# Antibody Fv variants against Aquifex aeolicus aq_532

Target, the uncharacterized protein aq_532: SDYLLRAESLFSQLKDANAKEETPYLYGKVKGYYEAIKLYAVEYKEDRIKTLFTLMSKNTKKAVRGAYTEREPLTELITFEPRVYFEEYCDGIMDECFYEKHYEKEKFIELVDYFSLKRRVEFLRNHEGKYCAPFDFGMAEALFNAVSLELMQEKPDEKVLIALREKLEPILVMAEEKLRYAMKKELPCYRNRLSEHIGYWKP

Starting Fv, numbered sequentially along each chain: VH: QVTLKESGPTLVKPTQTLTLTCTFSGFSLSTFGVGVAWIRQPPGKALEWLADIYWDDNEDYYPALKNRLTITKDTSKNQVVLTMTNMDPVDTATYYCARIEAYEDAMGPFDYWGQGTLVTVSS VL: EIVLTQSPDFQSVTPKEKVTITCRASQSIGNYIHWYQQKPDQYPKLLIKYASDSTSGVPSRFSGSGSGTDFTLTINSLEAEDAATYYCQQSFKNPWTFGQGTKVEIK

Modelled complex:
Amino acid sequence: SDYLLRAESLFSQLKDANAKEETPYLYGKVKGYYEAIKLYAVEYKEDRIKTLFTLMSKNTKKAVRGAYTEREPLTELITFEPRVYFEEYCDGIMDECFYEKHYEKEKFIELVDYFSLKRRVEFLRNHEGKYCAPFDFGMAEALFNAVSLELMQEKPDEKVLIALREKLEPILVMAEEKLRYAMKKELPCYRNRLSEHIGYWKP
Amino acid sequence: QVTLKESGPTLVKPTQTLTLTCTFSGFSLSTFGVGVAWIRQPPGKALEWLADIYWDDNEDYYPALKNRLTITKDTSKNQVVLTMTNMDPVDTATYYCARIEAYEDAMGPFDYWGQGTLVTVSS
Amino acid sequence: EIVLTQSPDFQSVTPKEKVTITCRASQSIGNYIHWYQQKPDQYPKLLIKYASDSTSGVPSRFSGSGSGTDFTLTINSLEAEDAATYYCQQSFKNPWTFGQGTKVEIK
């Protein structure tokens, strides 16, 4: 079957179910996977599309299940954990040796600035970013997961990585901006969660 | 070859807790794209989905029963366990475990089923 | 909760004749419908997935069609071994639900 047509149909049904209003985080995550599938379709990479479609459908299952009493459940975060190597080099003049840290797939990690993306997504995930910018955070998380999955491939595709990064960056910035605004204005999404971080009065 | 088999008590008294184990072979729940579900069928009636669990620990429950159900997995033993509290005679049914074919679509069908185990709830 | 209504509840059909079973969803579910065959005292067996996709080992006389809310399972030429109860099942929205079943007998 044609996964791109299936993904478009699935996303259209999600929009008809008013998921953007009722489950904005999951809606964003489904949309992020849909956008990643479209990028892969241009490159004709069917088995990678299958993986992304499964993740898209899993999040759709959560999104259309019905109303949640409080907050949407967080779903998968996929991180690439590269092996680390140390390369020794020695200064023959000073007779000193130094170690240089290297990663597997270092070229691709640097291409997308992976560790920075990981820290930014994890920060939003662990803090009020997921409550103050659920749609943008969900979408960013899905696109980040697509980056991670591509880095896990034996031969990562540089064109796909660049395209994913270009799609991800503005969405991630928007989520971060919404959190900063919420903090500055003390919006309910931020204020309601703050009481969970203040369990001890110190003065 | 994919197989699944349900095990557990066949007779339970009202208010007791039912624990059923699904033991499977030919696949692993540590592998991407797999889920296992529990489905029951009261005598002479239609099938009812109860709960499922996926390779990534994602679990879902039938909403009206979720306060009574717990699904867990032990990937090292190729087992999925369903616990259902406060059993009532209306819960008398054949209980099946089934694999969700999820590699291509997480909302996929139940492609392999166990033989089922009849659980009778009576005083 | 999405309700699946099958028609008819029961059919008695002469061998070699065409059997048609319908399944109507209470809301649109795209093509997220699957069909199962359950023979007496047996576990269900998957026949058709995603409304129209065949599964390995299922005779070609079985086919499915439809999308949205109206779906059909067709047995082109009924064989004796096809006597069973047939269920449709939707996987679009939790809780996943089954139709009430259609029992097919050989006349």

All structures and effects on binding were computed, and none was tested experimentally.

## Design 1: heavy-chain Met107His

After heavy-chain Met107His, the Fv was predicted to bind far more loosely than the starting sequence, which remained the template (the best design so far). Met107, in CDR-H3, had rested against target Ser57 and Lys61. The histidine variant could not be placed reliably, perhaps because a rigid ring fitted poorly where a flexible side chain had been.

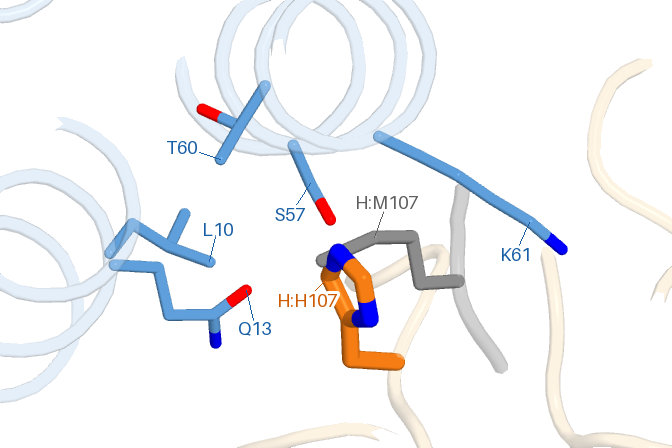
Heavy-chain Met107His with target Leu10, Gln13, Ser57, Thr60 and Lys61, showing the old side chain in gray, the new in orange and the target residues in blue. The close-ups each come from a single predicted structure, whose polar contacts are dashed; the text follows the consensus of the predictions, so the two can differ.

## Design 2: heavy-chain Met107Lys

Per the model, heavy-chain Met107Lys greatly lowered affinity, and the swap was dropped. No dependable binding geometry emerged. Lysine kept methionine's flexibility, but its positive charge may have been repelled by target Lys61.

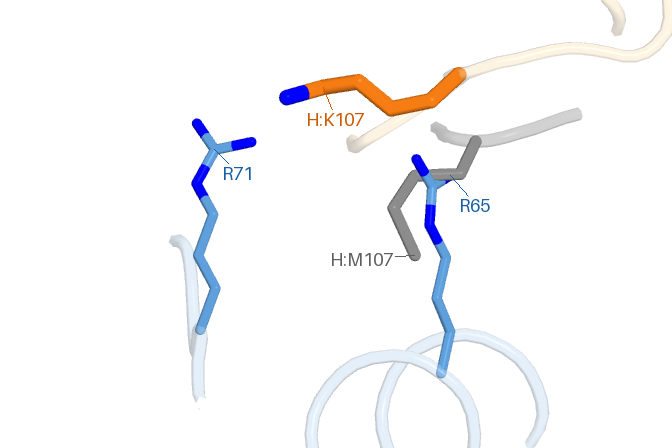
Heavy-chain Met107Lys with target Arg65 and Arg71, the old binder overlaid on the new pose.

## Design 3: heavy-chain Ala106Gln

Placed in the template, heavy-chain Ala106Gln seemed highly unfavorable to predicted binding and was not kept. Ala106, in CDR-H3, had nestled against target Ser57 and Lys58, its backbone hydrogen-bonded to Ser57. The variant's position was uncertain, but glutamine was plausibly too large to sit so close to the helix.

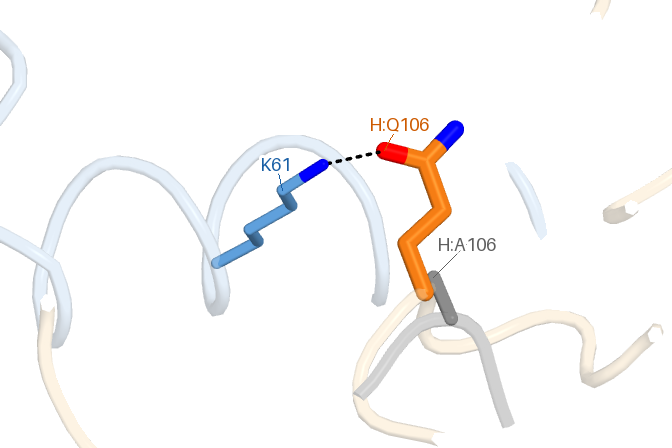
Heavy-chain Ala106Gln with target Lys61, the old binder overlaid on the new pose.

## Design 4: heavy-chain Met107Gln

The affinity prediction for heavy-chain Met107Gln was an improvement, and this design became the template. Whereas methionine had lain against target Ser57 and Lys61, glutamine only grazed target Leu10 and Gln13, and the Fv shifted.

Heavy-chain Glu104 gained a salt bridge to target Arg6, light-chain Tyr32 met target Ser9, and heavy-chain Asp56 moved away from the like charge of target Glu76. At target Lys61, heavy-chain Asp52 lost its salt bridge and heavy-chain Tyr54 traded a hydrogen bond for packing. Neutral, flexible glutamine may have helped by permitting this rearrangement.

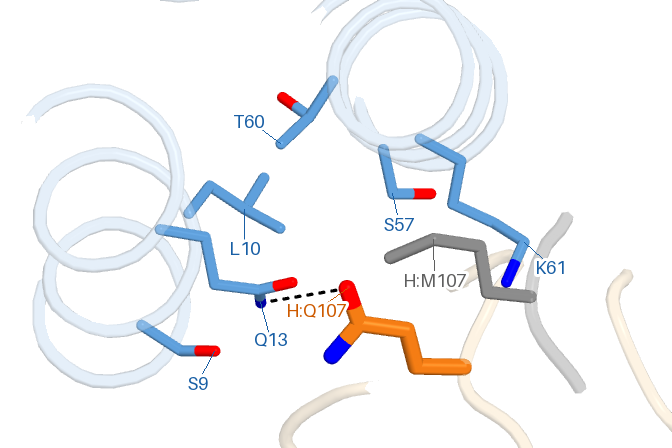
Heavy-chain Met107Gln with target Ser9, Leu10, Gln13, Ser57, Thr60 and Lys61.

## Design 5: heavy-chain Ala106Gly

After heavy-chain Ala106Gly, binding was expected to be much looser, so the template stood. The model found no convincing arrangement. Glycine removed the methyl group from a residue lying against target Ser57 and Lys58, and may also have made the loop too mobile.

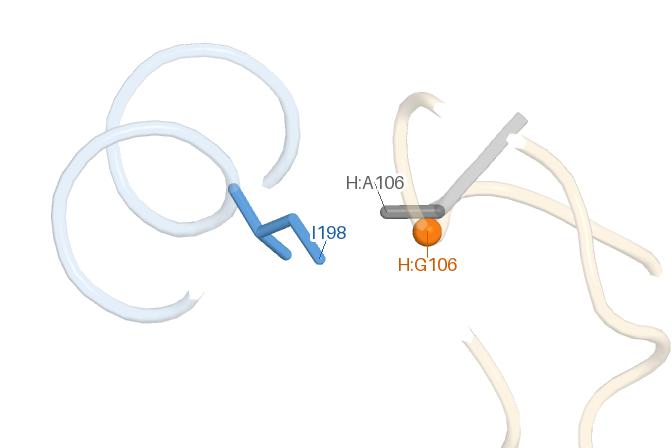
Heavy-chain Ala106Gly with target Ile198, the old binder overlaid on the new pose.

## Design 6: heavy-chain Asn58Gln

Per the model, heavy-chain Asn58Gln probably lowered affinity, and it was not carried forward. Glutamine preserved this CDR-H2 position's packing against target Lys58 and Lys62 and added a hydrogen bond to Lys58. Heavy-chain Asp52 and Tyr54 regained their polar contacts with target Lys61. Heavy-chain Glu104 switched its salt bridge from target Arg6 to Lys50 and lost a backbone hydrogen bond to target Thr54. These mixed changes did not explain the likely decline.

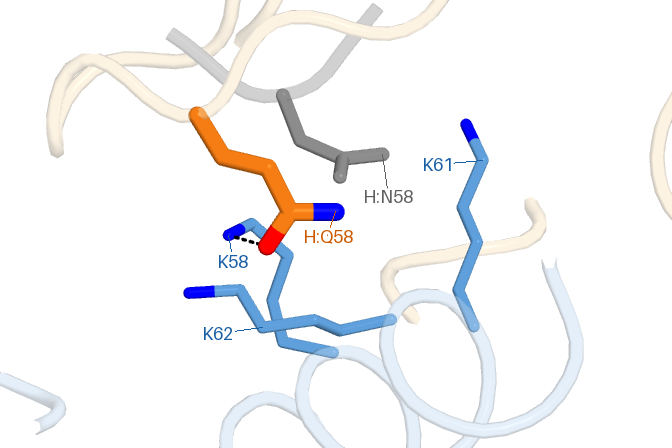
Heavy-chain Asn58Gln with target Lys58, Lys61 and Lys62.

## Design 7: heavy-chain Ala106Ser

Heavy-chain Ala106Ser appeared strongly unfavorable to modeled binding, leaving the template unchanged. No trustworthy pose showed what became of alanine's contacts with target Ser57 and Lys58. Alongside glutamine and glycine, serine suggested a snug site that suited a methyl group and could not accommodate even an added hydroxyl.

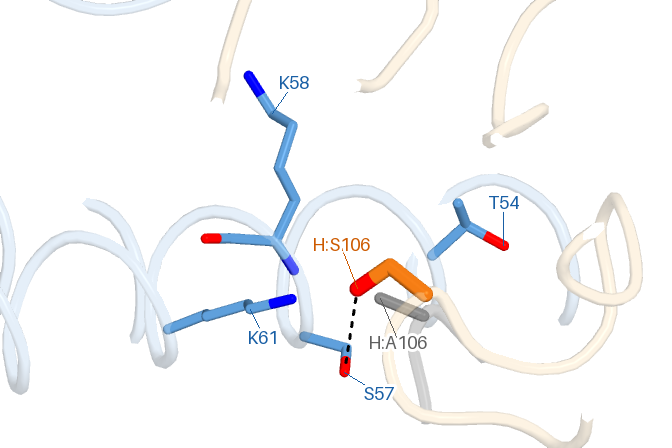
Heavy-chain Ala106Ser with target Thr54, Ser57, Lys58 and Lys61.

## Design 8: heavy-chain Asn58Asp

Computed affinity for heavy-chain Asn58Asp showed a large improvement, and the swap entered the template. Like asparagine, aspartate lay against target Lys58 and Lys62, but it also formed salt bridges to target Lys58 and Arg65. The gain came although heavy-chain Ala102, Tyr103 and Asp105 lost backbone hydrogen bonds to target Thr54. Since neutral glutamine had not helped, negative charge facing this basic patch was the likely cause.

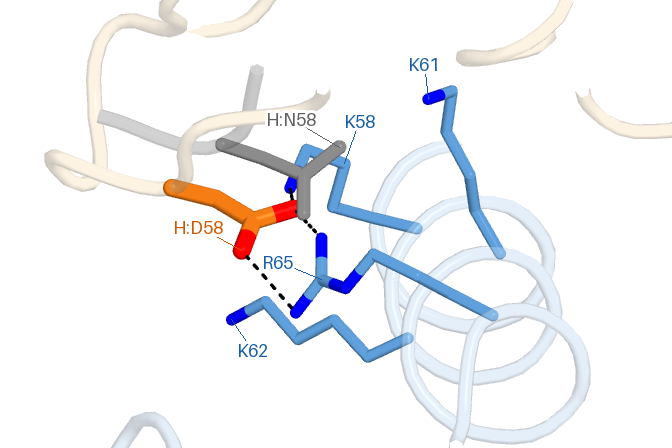
Heavy-chain Asn58Asp with target Lys58, Lys61, Lys62 and Arg65.

## Design 9: heavy-chain Glu104Tyr + light-chain Phe92Tyr + Asn94Leu

After heavy-chain Glu104Tyr + light-chain Phe92Tyr + Asn94Leu, the Fv was predicted to bind tighter, and all three swaps joined the template. Heavy-chain Glu104 had touched target Lys50 and made a backbone hydrogen bond to Thr54. Tyrosine kept both, spread against target Arg6 and Phe53, and added hydrogen bonds to target Asp2 and, backbone to backbone, Thr54.

In CDR-L3, light-chain Tyr92 stayed against target Gln13 but lacked phenylalanine's backbone hydrogen bond to it and contact with target Ser9. Light-chain Leu94 settled against target Arg65, which asparagine had only brushed. Heavy-chain Asp58 and Gln107 also reached target Lys61. Broader aromatic and aliphatic packing may have helped, but no swap could be credited alone.

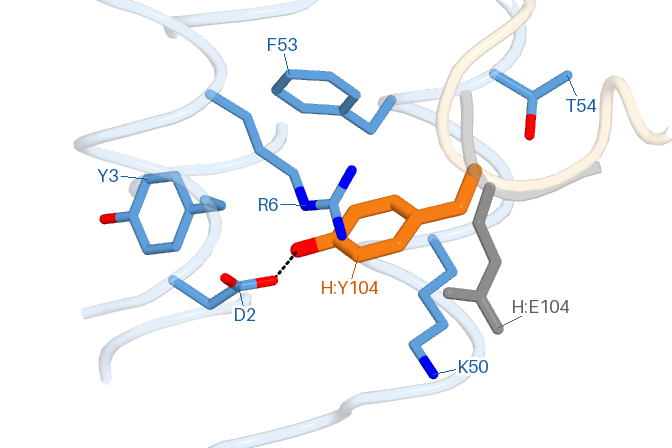
Heavy-chain Glu104Tyr with target Asp2, Tyr3, Arg6, Lys50, Phe53 and Thr54.

## Design 10: light-chain Tyr50Ala + Tyr92Phe

Per the model, light-chain Tyr50Ala + Tyr92Phe sharply lowered affinity, and neither was kept. Light-chain Tyr50, in CDR-L2, had only skimmed target Arg6, while light-chain Tyr92 had leaned on target Gln13. The variant had no reliable placement, and the effects of losing a ring and losing a hydroxyl could not be separated.

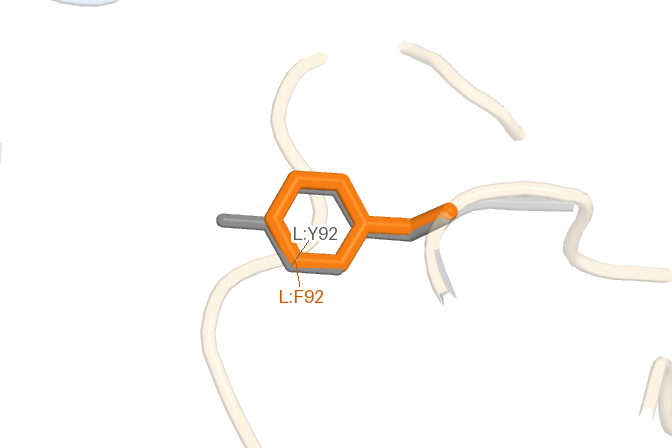
Light-chain Tyr92Phe, the old binder overlaid on the new pose, with no target residue near enough to draw.

## Design 11: heavy-chain Tyr103Ser + Ala106Ser + Gln107Tyr

In the template, heavy-chain Tyr103Ser + Ala106Ser + Gln107Tyr seemed very unfavorable to predicted binding and was set aside. Heavy-chain Tyr103 had lain against target Lys50, and heavy-chain Gln107 had hydrogen-bonded to target Gln13 while touching Lys61. The new contacts were uncertain. Ala106Ser had already fared badly alone and may have sufficed, so little could be inferred about its partners.

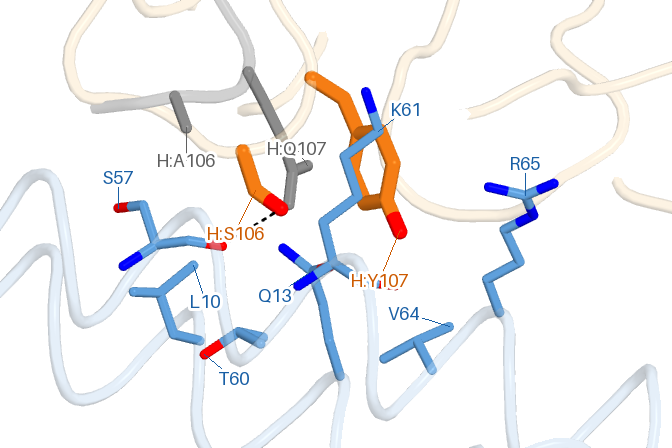
Heavy-chain Ala106Ser + Gln107Tyr with target Leu10, Gln13, Ser57, Thr60, Lys61, Val64 and Arg65.

## Design 12: heavy-chain Asp105Asn + light-chain Tyr92Phe + Leu94Asn

The affinity prediction for heavy-chain Asp105Asn + light-chain Tyr92Phe + Leu94Asn was a steep decline from the template, which was retained. No credible complex emerged. Neutralizing heavy-chain Asp105 removed the charge behind its salt bridge to target Arg6, a plausible cost, though the light-chain reversions beside target Gln13 and Arg65 may also have contributed.

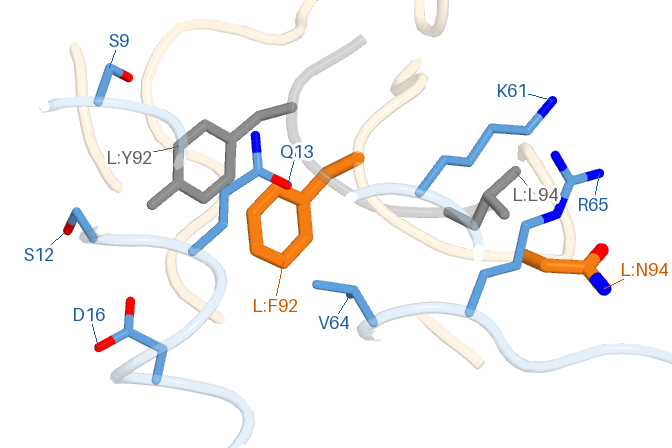
Light-chain Tyr92Phe + Leu94Asn with target Ser9, Ser12, Gln13, Asp16, Lys61, Val64 and Arg65.

## Design 13: heavy-chain Tyr54Gln + Tyr103Val + light-chain Leu94Tyr

After heavy-chain Tyr54Gln + Tyr103Val + light-chain Leu94Tyr, modeled binding was far looser, and the swaps were discarded. Heavy-chain Gln54 replaced packing against target Lys58 with a hydrogen bond. Heavy-chain Val103 left target Lys50 and made a backbone hydrogen bond to Thr54. Light-chain Tyr94 lost leucine's hold on target Arg65 and found no stable partner.

Despite gains elsewhere, heavy-chain Trp55 also parted from target Thr54, and heavy-chain Asp58 lost its salt bridge to target Lys61. The new contacts apparently did not make up for the combined losses.

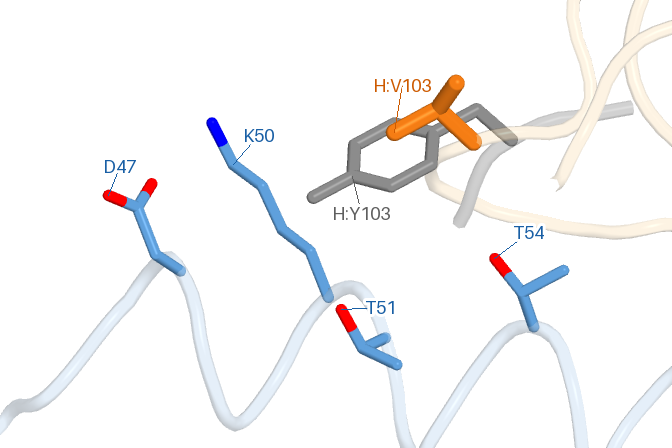
Heavy-chain Tyr103Val with target Asp47, Lys50, Thr51 and Thr54.

## Design 14: light-chain Tyr92Thr

Per the model, light-chain Tyr92Thr greatly reduced affinity, so tyrosine stayed. Threonine still touched target Gln13, and that contact alone did not explain the result. Farther away, new salt bridges formed, but heavy-chain Tyr54, Trp55 and Asp56 lost contacts with target Lys58, Thr54 and Lys62, respectively. The larger aromatic side chain may have helped orient the whole Fv.

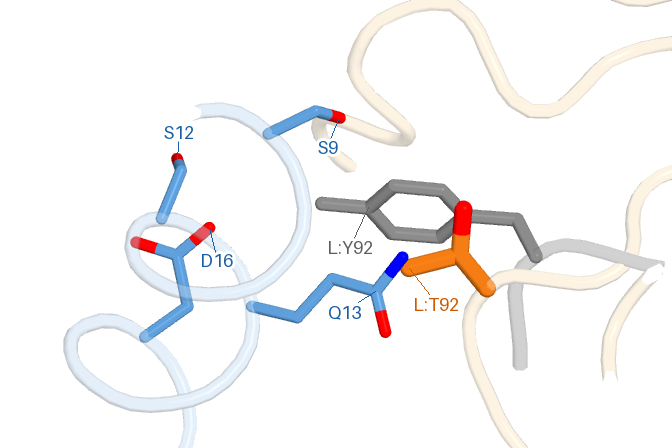
Light-chain Tyr92Thr with target Ser9, Ser12, Gln13 and Asp16.

## Heavy-chain Asn58Asp + Glu104Tyr + Met107Gln + light-chain Phe92Tyr + Asn94Leu

Design 9 was the best overall, with a confidently modeled interface and predicted binding far better than the starting Fv's.

Final sequence: VH: QVTLKESGPTLVKPTQTLTLTCTFSGFSLSTFGVGVAWIRQPPGKALEWLADIYWDDDEDYYPALKNRLTITKDTSKNQVVLTMTNMDPVDTATYYCARIEAYYDAQGPFDYWGQGTLVTVSS VL: EIVLTQSPDFQSVTPKEKVTITCRASQSIGNYIHWYQQKPDQYPKLLIKYASDSTSGVPSRFSGSGSGTDFTLTINSLEAEDAATYYCQQSYKLPWTFGQGTKVEIK

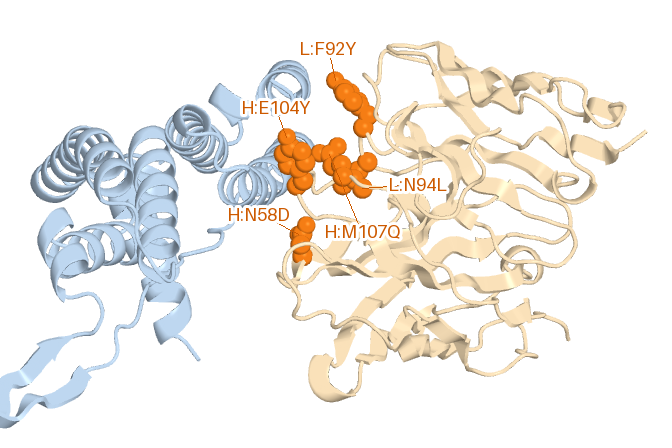
The whole final complex, with the target pale blue, the binder pale orange and side chains that differ from the start as orange spheres.

The predictions favored an acidic CDR-H2, with heavy-chain Asp56, Asp58 and Asp60 facing the basic patch of target Lys58, Lys61, Lys62 and Arg65. Aromatic heavy-chain Phe32, Tyr54, Trp55, Tyr103 and Tyr104 covered the adjoining helical surface, and heavy-chain Asp105 paired with target Arg6, although these were not tested singly. Alanine was preferred at heavy-chain 106 and neutral, flexible glutamine at 107. The favored light-chain combination set aromatic Tyr92 against target Gln13 and aliphatic Leu94 against target Arg65.

The predictions argued against enlarging or shrinking heavy-chain Ala106, placing histidine or lysine at heavy-chain 107, replacing the light-chain Tyr92 ring with threonine, and giving up several packing contacts at once for hydrogen bonds.